Binding this site means covering a greasy helix face that is ringed with positive charge, and also satisfying a strand beside it. The target is the N-terminal domain of a YvlB-like protein from Oceanobacillus. Its helix offers Met66, Thr69, Met70, Leu73 and Leu77, with Lys65, Lys72 and Lys80 close by. Next to it, the stretch from Val58 to Pro63 presents both apolar side chains and backbone polar groups, while Glu56 and Asp57 add negative charge at one end. A binder therefore needs oily surface, well-placed polar groups and the right charges, each in its own place.

Target sequence: MREDIRKIIESVKQGNLDVDEASQLIEALKTEPKSNNTADYLKKSLRIDIESATREDVHVKIPIKMVKTMLKLGSNLMDKIPASVHYSSEIDMNVVIHAIDNEIEGTIIEVDSNKGDVIVISIK

The starting binder is an 86-residue helical miniprotein that meets the site with its first and fourth helices.

Starting binder sequence: SPSRAEYFEFIYESLREASRDPRGADLARRYLRRLREAEGDGAERLRAIGEEMKREAERAFRSREDQTVYIYFRFAFGALEPAINQ

Computed backbone of the complex, before any changes:
Amino acid sequence: MREDIRKIIESVKQGNLDVDEASQLIEALKTEPKSNNTADYLKKSLRIDIESATREDVHVKIPIKMVKTMLKLGSNLMDKIPASVHYSSEIDMNVVIHAIDNEIEGTIIEVDSNKGDVIVISIK
Amino acid sequence: SPSRAEYFEFIYESLREASRDPRGADLARRYLRRLREAEGDGAERLRAIGEEMKREAERAFRSREDQTVYIYFRFAFGALEPAINQ
């Protein structure tokens, strides 16, 4: 079994990731090739793109190296990302965290909100 | 648990990233210097610098184009209080 899939399954068993979230990450693995090494992955960026009819659009790019440091320092720094606060019912940051832990790239989250916003979170 | 030094290294990394964008370069370099010089100072001094940086960044970076530059300043002043409390 692929080590990245094993980690996802273990996260579900531990209650840290639900089945629907795990399914999203596994689909990302099918759609995009996994990075060959960690150094190349650290140079990629987390990209958050939100098109909103009622709020300001969001277009943010954060180096993966910085996101990993933020996670090490504590979850309160993740609250500085507007999408994690304003769209918390649509975006589960645990999906993003697990994608980074498994060095998954490509589109991680793509959803329409119940207010007509289009939310895309990707790593590239 | 993260150390004071680890929080300050993240603050400096955030401001270095902000400085790579021409729109943020002057402000980011200024606060990078001020915080490096004040790192050993007491909590009151550091909080004053952080509030000043927050106000200046909120005034300077208001457009959609500024979002990434602004978020690096948010990371910097957001990590300052935890750094002080170590």

Nothing here has been measured in a laboratory: the structures are computed, and each effect is judged by how a structure prediction model scores the interface.

The first mutant has tyrosine in place of Arg64 and leucine in place of Phe75, both on the binder's fourth helix. Computed binding stays about level, so the parent sequence is kept. Arg64 lies only loosely near the target's Glu56 and Asp57, whereas Tyr64 rests against Glu56 and Val58. Leu75 keeps Met70 and Lys80 but gives up Ile62, Met66 and Ile81. The new contacts of the one swap may offset the losses of the other, though the pair can't be separated.

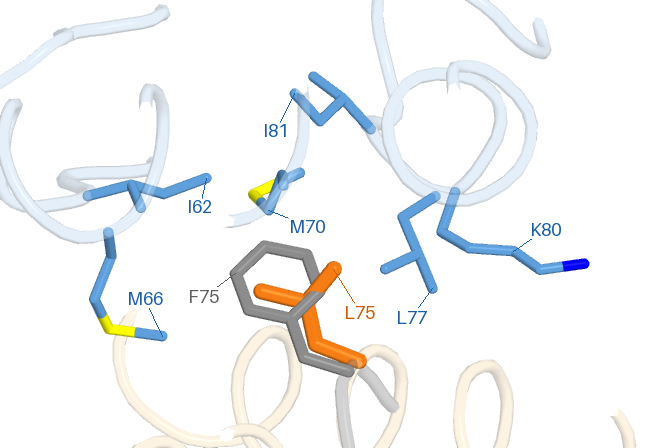
Leucine in place of Phe75, with the old side chain gray, the new one orange, and target residues Ile62, Met66, Met70, Leu77, Lys80 and Ile81 blue. Dashes in these pictures mark polar contacts in a single prediction; the text counts only contacts that most of the models share.

Next, proline replaces Gln67 and asparagine replaces Tyr72, again on the fourth helix. The pair is predicted to diminish binding greatly, and the parent sequence stands. In the parent, the Gln67 side chain hydrogen-bonds to the backbone of Asp57 and His59, and Tyr72 bonds to the backbone of Lys61 while covering Pro63 and Met66. The model can't place either new residue reliably, so no new contacts can be read. Proline fits poorly within a helix, which probably contributes.

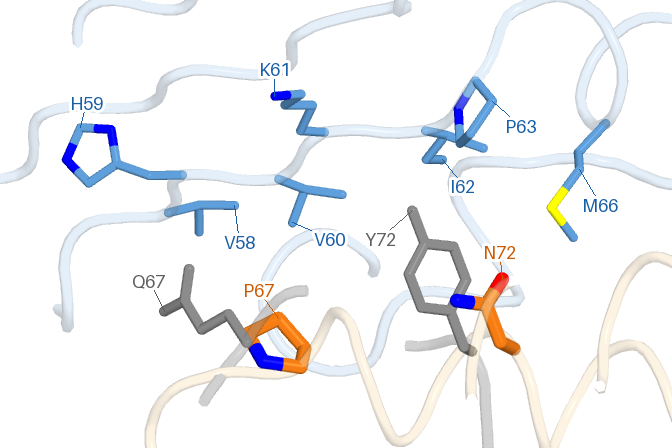
Proline in place of Gln67 and asparagine in place of Tyr72, near target residues Val58 through Pro63 and Met66.

Another mutant carries isoleucine in place of Glu17, on the first helix, and glutamate in place of Arg64. Computed binding goes down, and neither swap is kept. Ile17 holds Met66 and adds Pro63, so that position gains apolar contact. Glu64 forms a salt bridge with the target's Arg55, and its backbone hydrogen-bonds to Glu56. An acid beside Glu56 and Asp57 is likely a poor match in charge, but the trial doesn't isolate it.

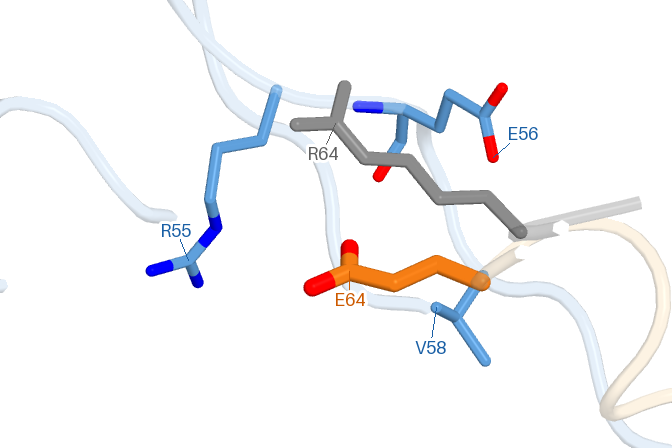
Glutamate in place of Arg64, with the old binder laid onto the new pose and target residues Arg55, Glu56 and Val58 shown.

At the far end of the fourth helix, leucine takes the place of Gly78 and serine that of Pro82. This is expected to hurt binding badly, so the parent sequence remains. Leu78 does settle against Leu77, where Gly78 had only glancing contact, and residue 82 has no lasting contact in either form. Yet Arg74 and Phe75 both lose Lys80, and Tyr7 loses its hydrogen bond to the backbone of Leu73. The bulk of leucine may disturb its neighbors.

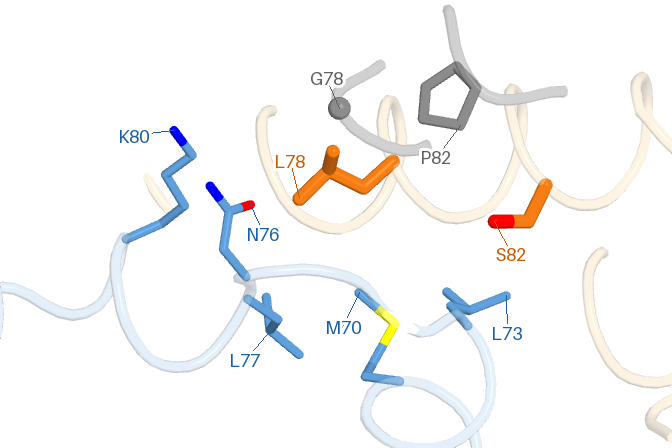
Leucine in place of Gly78 and serine in place of Pro82, with target residues Met70, Leu73, Asn76, Leu77 and Lys80.

The following mutant has leucine in place of Phe10, on the first helix, and aspartate in place of Arg74, on the fourth. Together they are expected to reduce affinity sharply; the parent sequence is unchanged. Phe10 spans Met66, Thr69, Met70, Leu73 and Leu77, but Leu10 keeps only Thr69 here. Arg74 lies along Lys80 and bonds to its backbone, despite the like charges, while Asp74 has little contact with it. The shorter side chain probably can't cover Lys80 as arginine does, though either swap could be the costly one.

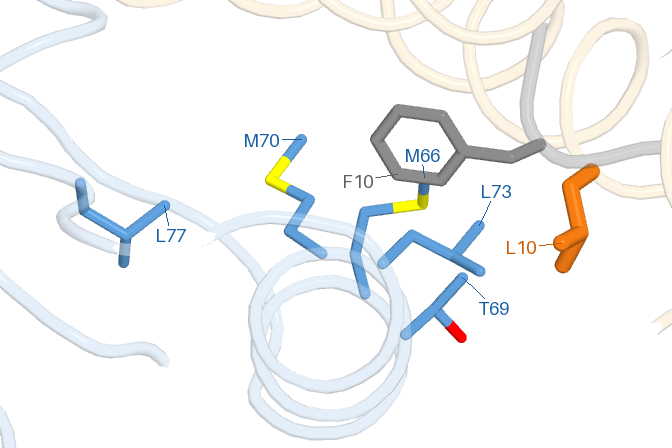
Leucine in place of Phe10, with target residues Met66, Thr69, Met70, Leu73 and Leu77.

Arginine now replaces Gln67, and aspartate replaces its neighbor Thr68. Computed binding falls, and the parent sequence is retained. Arg67 gains a salt bridge with Glu56 but gives up the hydrogen bonds to the backbone of Asp57 and His59, along with the contact to Val58. Asp68 loses the bond Thr68 makes to the backbone of Lys61. One new ion pair seems not to repay several lost polar contacts.

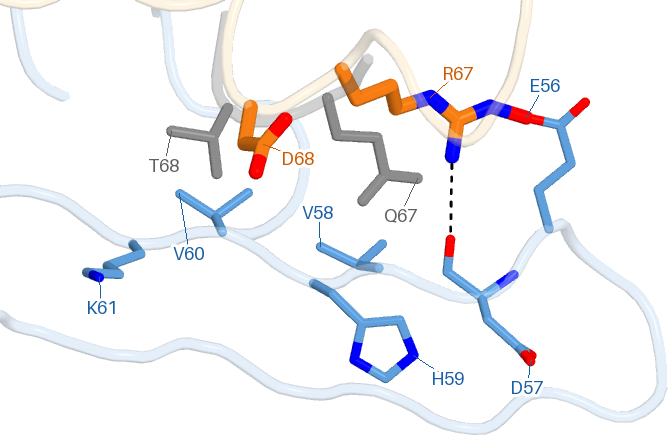
Arginine in place of Gln67 and aspartate in place of Thr68, with target residues Glu56 through Lys61.

Asparagine in place of Glu6, on the first helix, is paired with methionine in place of Arg74. The prediction is essentially no change, so neither swap is carried forward. Asn6 loses the salt bridge with Lys72 and only grazes Leu73. Met74 gives up the hydrogen bond to the backbone of Lys80 but still lies against that residue, without arginine's like charge. That retained contact may help explain why the pair is tolerated.

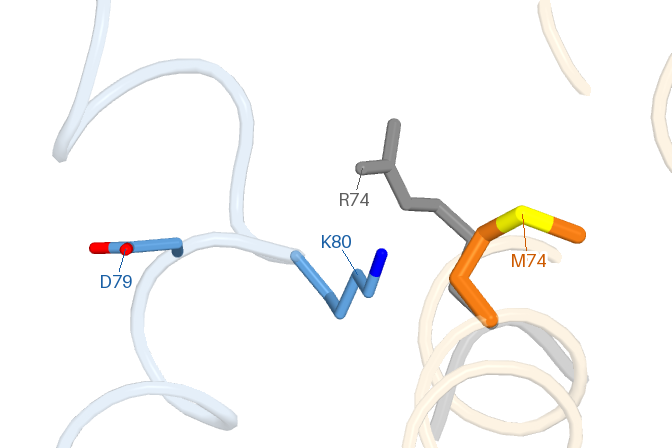
Methionine in place of Arg74, with target residues Asp79 and Lys80.

Isoleucine in place of Pro2, in the loop before the first helix, comes with proline in place of Ala79, near the end of the fourth. Computed binding drops steeply, and the parent sequence stays. Ile2 keeps the contact with Leu73 that Pro2 makes, so nothing at that position accounts for the fall. Ala79 has only slight contact with Leu77, and Pro79 has none that lasts. Elsewhere Tyr7, Phe10 and Phe75 each lose a contact. Proline's poor fit in a helix is a likely cause.

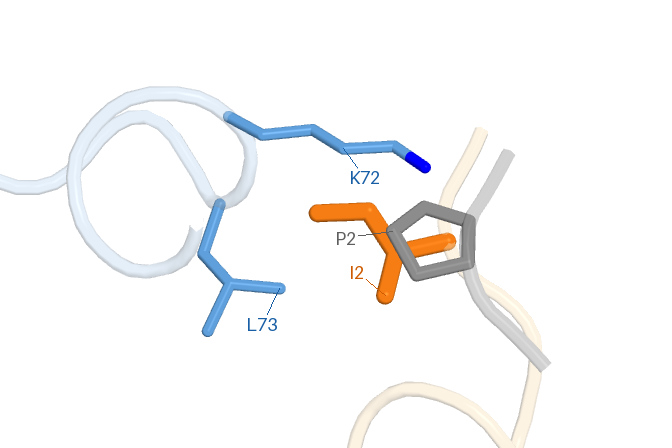
Isoleucine in place of Pro2, with target residues Lys72 and Leu73.

Two aromatic positions change next, with alanine in place of Phe10 and isoleucine in place of Phe75. The double swap is predicted to diminish binding greatly, and the parent sequence is kept. Ala10 leaves only light contact with Met66, Thr69 and Leu73. Ile75 holds Met66 and Met70 but loses Ile62, Lys80 and Ile81. The simplest reading is a loss of apolar cover, with alanine too small to fill the space of phenylalanine.

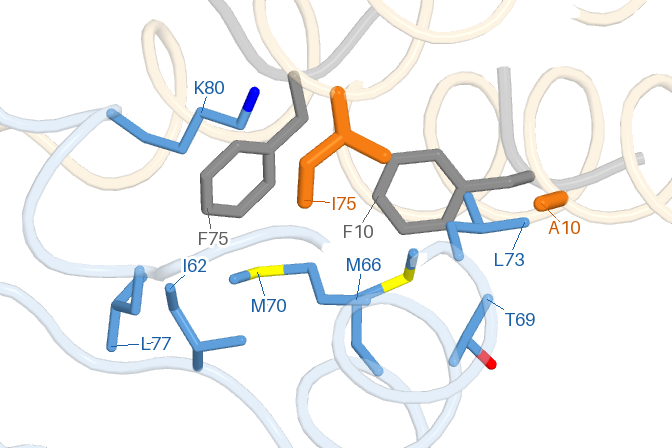
Alanine in place of Phe10 and isoleucine in place of Phe75, with target residues Ile62, Met66, Thr69, Met70, Leu73, Leu77 and Lys80.

A further mutant has methionine in place of Glu13, on the first helix, and threonine in place of Ile71, on the fourth. Computed binding goes up, and both swaps enter the parent sequence. Glu13 touches Met66 alone, whereas Met13 reaches Lys65, Met66 and Thr69. Thr71 keeps the contacts of Ile71 with Val60 and Ile81. An apolar side chain probably suits Met66 better than an acid does, but the two swaps are not tested apart.

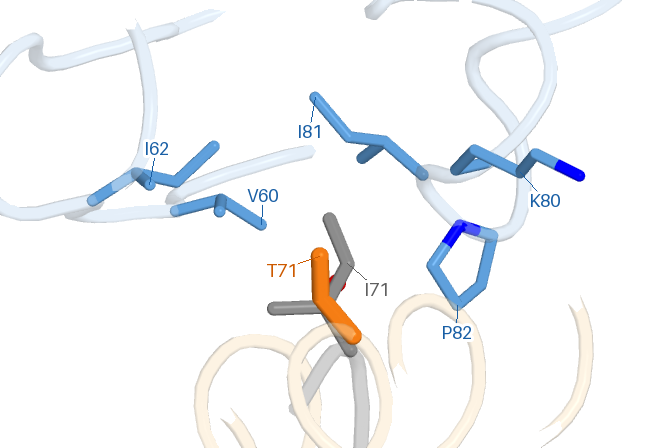
Threonine in place of Ile71, with target residues Val60, Ile62, Lys80, Ile81 and Pro82.

On this new parent, tryptophan replaces Thr68 and methionine replaces Tyr72. The change is expected to hurt binding badly, so the parent sequence holds. Trp68 keeps the hydrogen bond to the backbone of Lys61 and adds contact with Val60 and Lys61. Met72 stays on Met66 but loses Ile62, Pro63 and its own bond to the Lys61 backbone. Methionine can't replace the polar part of tyrosine, a plausible share of the loss.

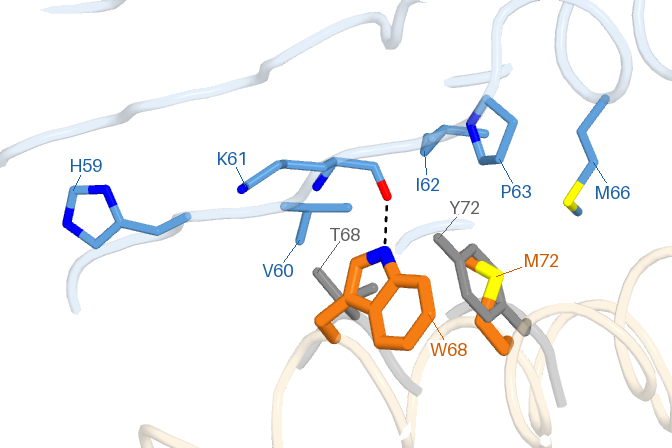
Methionine in place of Tyr72 and tryptophan in place of Thr68, with target residues His59 through Pro63 and Met66.

Arginine goes in twice in the next mutant, in place of Glu6 and of Gln67. Computed binding falls a long way, and neither swap is kept. Arg6 puts a positive charge near Lys72, where Glu6 had formed a salt bridge. Arg67 pairs with Glu56 and touches Val60 and Pro82, but again the bonds to the backbone of Asp57 and His59 are gone. Repulsion at Lys72 probably adds to the cost.

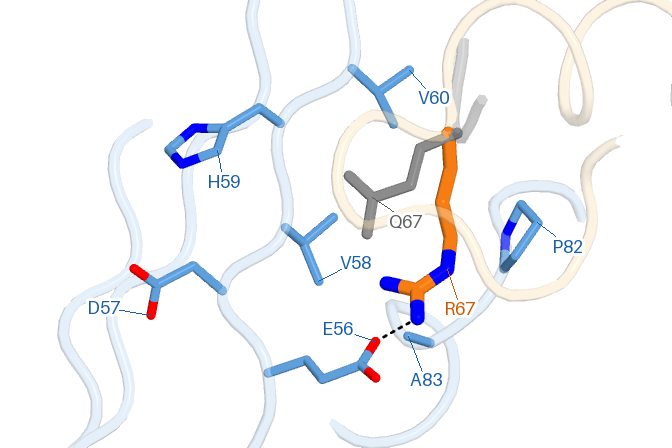
Arginine in place of Gln67, with target residues Glu56 through Val60, Pro82 and Ala83.

Leucine in place of Phe10 returns, this time alongside tryptophan in place of Tyr72. The result is about even, and the parent sequence does not change. Leu10 now keeps Thr69, Met70 and Leu73, losing only Met66. Trp72 retains the hydrogen bond to the backbone of Lys61 and the contacts with Pro63 and Met66, giving up Ile62. Tryptophan, aromatic yet able to hydrogen-bond, seems a fair stand-in for tyrosine.

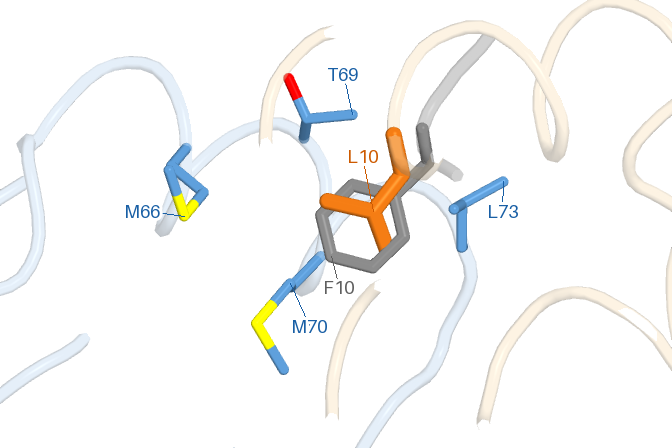
Leucine in place of Phe10, in the mutant that also changes Tyr72, with target residues Met66, Thr69, Met70 and Leu73.

The same leucine in place of Phe10 is then joined by leucine in place of Tyr70, on the fourth helix. Binding is predicted to improve, and both swaps join the parent sequence. Leu10 again rests on Thr69, Met70 and Leu73, and Leu70 keeps the contact of Tyr70 with Pro82. Arg74 loses its hydrogen bonds to the backbone of Asp79 and Lys80, while Arg64 gains Glu56 and Gln67 gains Pro82. These mixed changes don't clearly explain the gain.

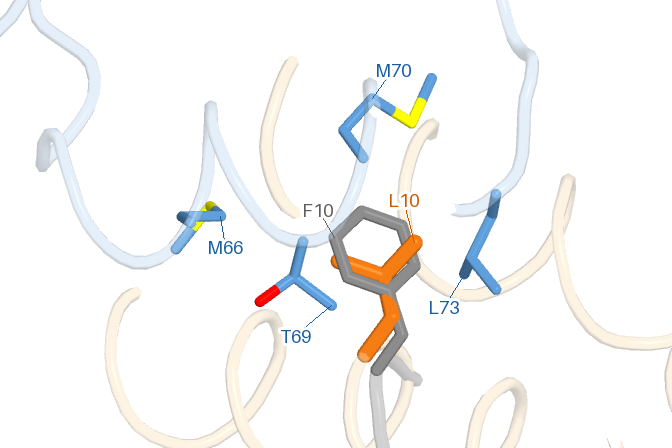
Leucine in place of Phe10, in the mutant that also changes Tyr70, with target residues Met66, Thr69, Met70 and Leu73.

Isoleucine next replaces both Leu10 and Tyr72. Computed binding goes down, and the parent sequence is unchanged. Ile10 keeps Thr69 and Leu73 but loses Met70. Ile72 touches only Met66, without Ile62, Pro63 or the hydrogen bond to the backbone of Lys61. The salt bridge from Glu6 to Lys72 also disappears. Isoleucine has no polar group with which to replace tyrosine's bond, a probable part of the loss.

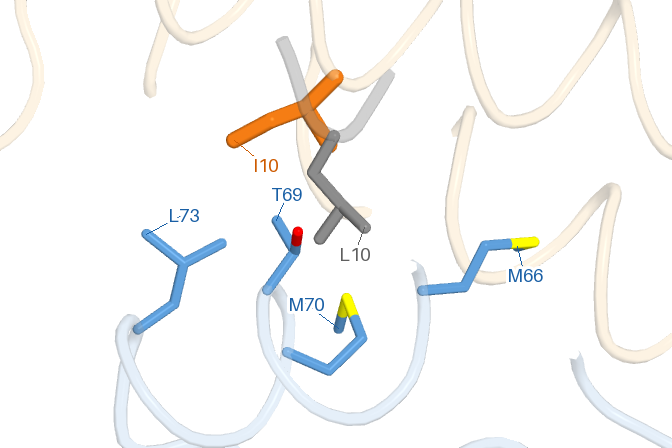
Isoleucine in place of Leu10, with target residues Met66, Thr69, Met70 and Leu73.

Methionine in place of Tyr72 appears once more, now with tryptophan in place of Phe75. The pair is expected to reduce affinity greatly, and the parent sequence stands. Met72 holds Ile62 and Met66 but loses Pro63 and the bond to the Lys61 backbone. Trp75 touches the same target residues as Phe75, so its contacts show no cost. The lost polar contact at position 72 is the likelier clue, though not proof.

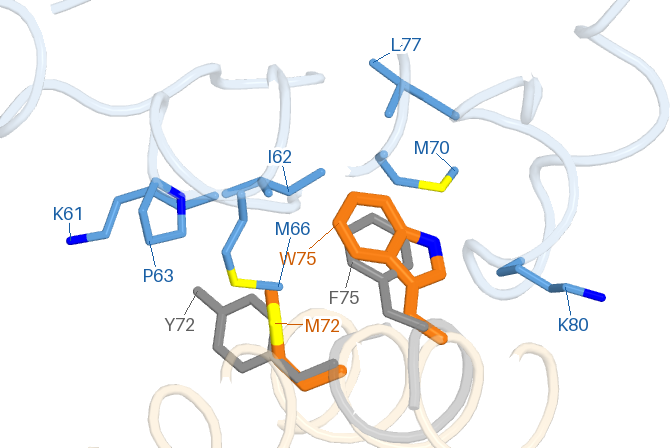
Tryptophan in place of Phe75 and methionine in place of Tyr72, with target residues Lys61, Ile62, Pro63, Met66, Met70, Leu77 and Lys80.

The best design overall is thus the start with leucine at 10, methionine at 13, leucine at 70 and threonine at 71. Its computed binding is far above that of the starting binder.

Final binder sequence: SPSRAEYFELIYMSLREASRDPRGADLARRYLRRLREAEGDGAERLRAIGEEMKREAERAFRSREDQTVLTYFRFAFGALEPAINQ

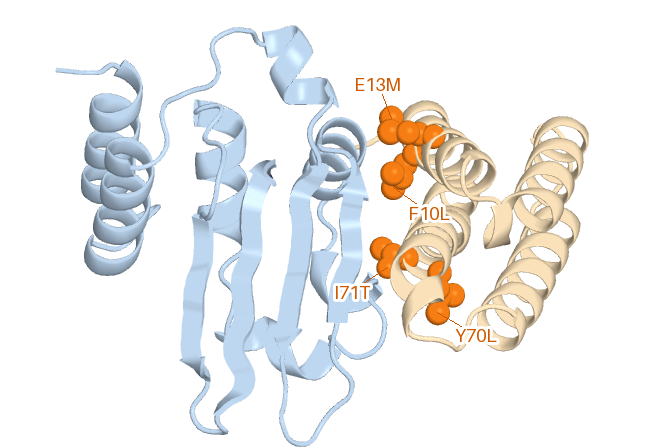
The whole final complex, with the target pale blue, the binder pale orange, and the side chains that differ from the start as orange spheres.

For this target, the predictions favor a binder whose first helix lays apolar side chains on the target's helix. Position 10 wants a side chain with reach: leucine works in the final setting, while alanine and isoleucine appear only in weaker pairs. Methionine at 13 comes with a gain, shared with threonine at 71. Glu6 suits Lys72; asparagine is tolerated in one pair, but arginine, which brings like charge, appears in a much poorer one.

On the fourth helix, Gln67 and Thr68 serve the strand's backbone through hydrogen bonds. Every replacement tried at 67 loses those bonds to Asp57 and His59, and every such mutant scores worse. Position 72 wants an aromatic side chain that can also hydrogen-bond: tyrosine or tryptophan rather than asparagine, methionine or isoleucine. Position 75 carries broad apolar contact, best left as phenylalanine, though leucine is tolerated in one pair. At 74, a side chain long enough to lie along Lys80 looks safer than aspartate, and at 64 a positive charge facing Glu56 and Asp57 looks safer than a negative one. The predictions also advise against proline within this helix and against added bulk at Gly78. Since all these swaps were made in pairs, each lesson about a single position remains an inference.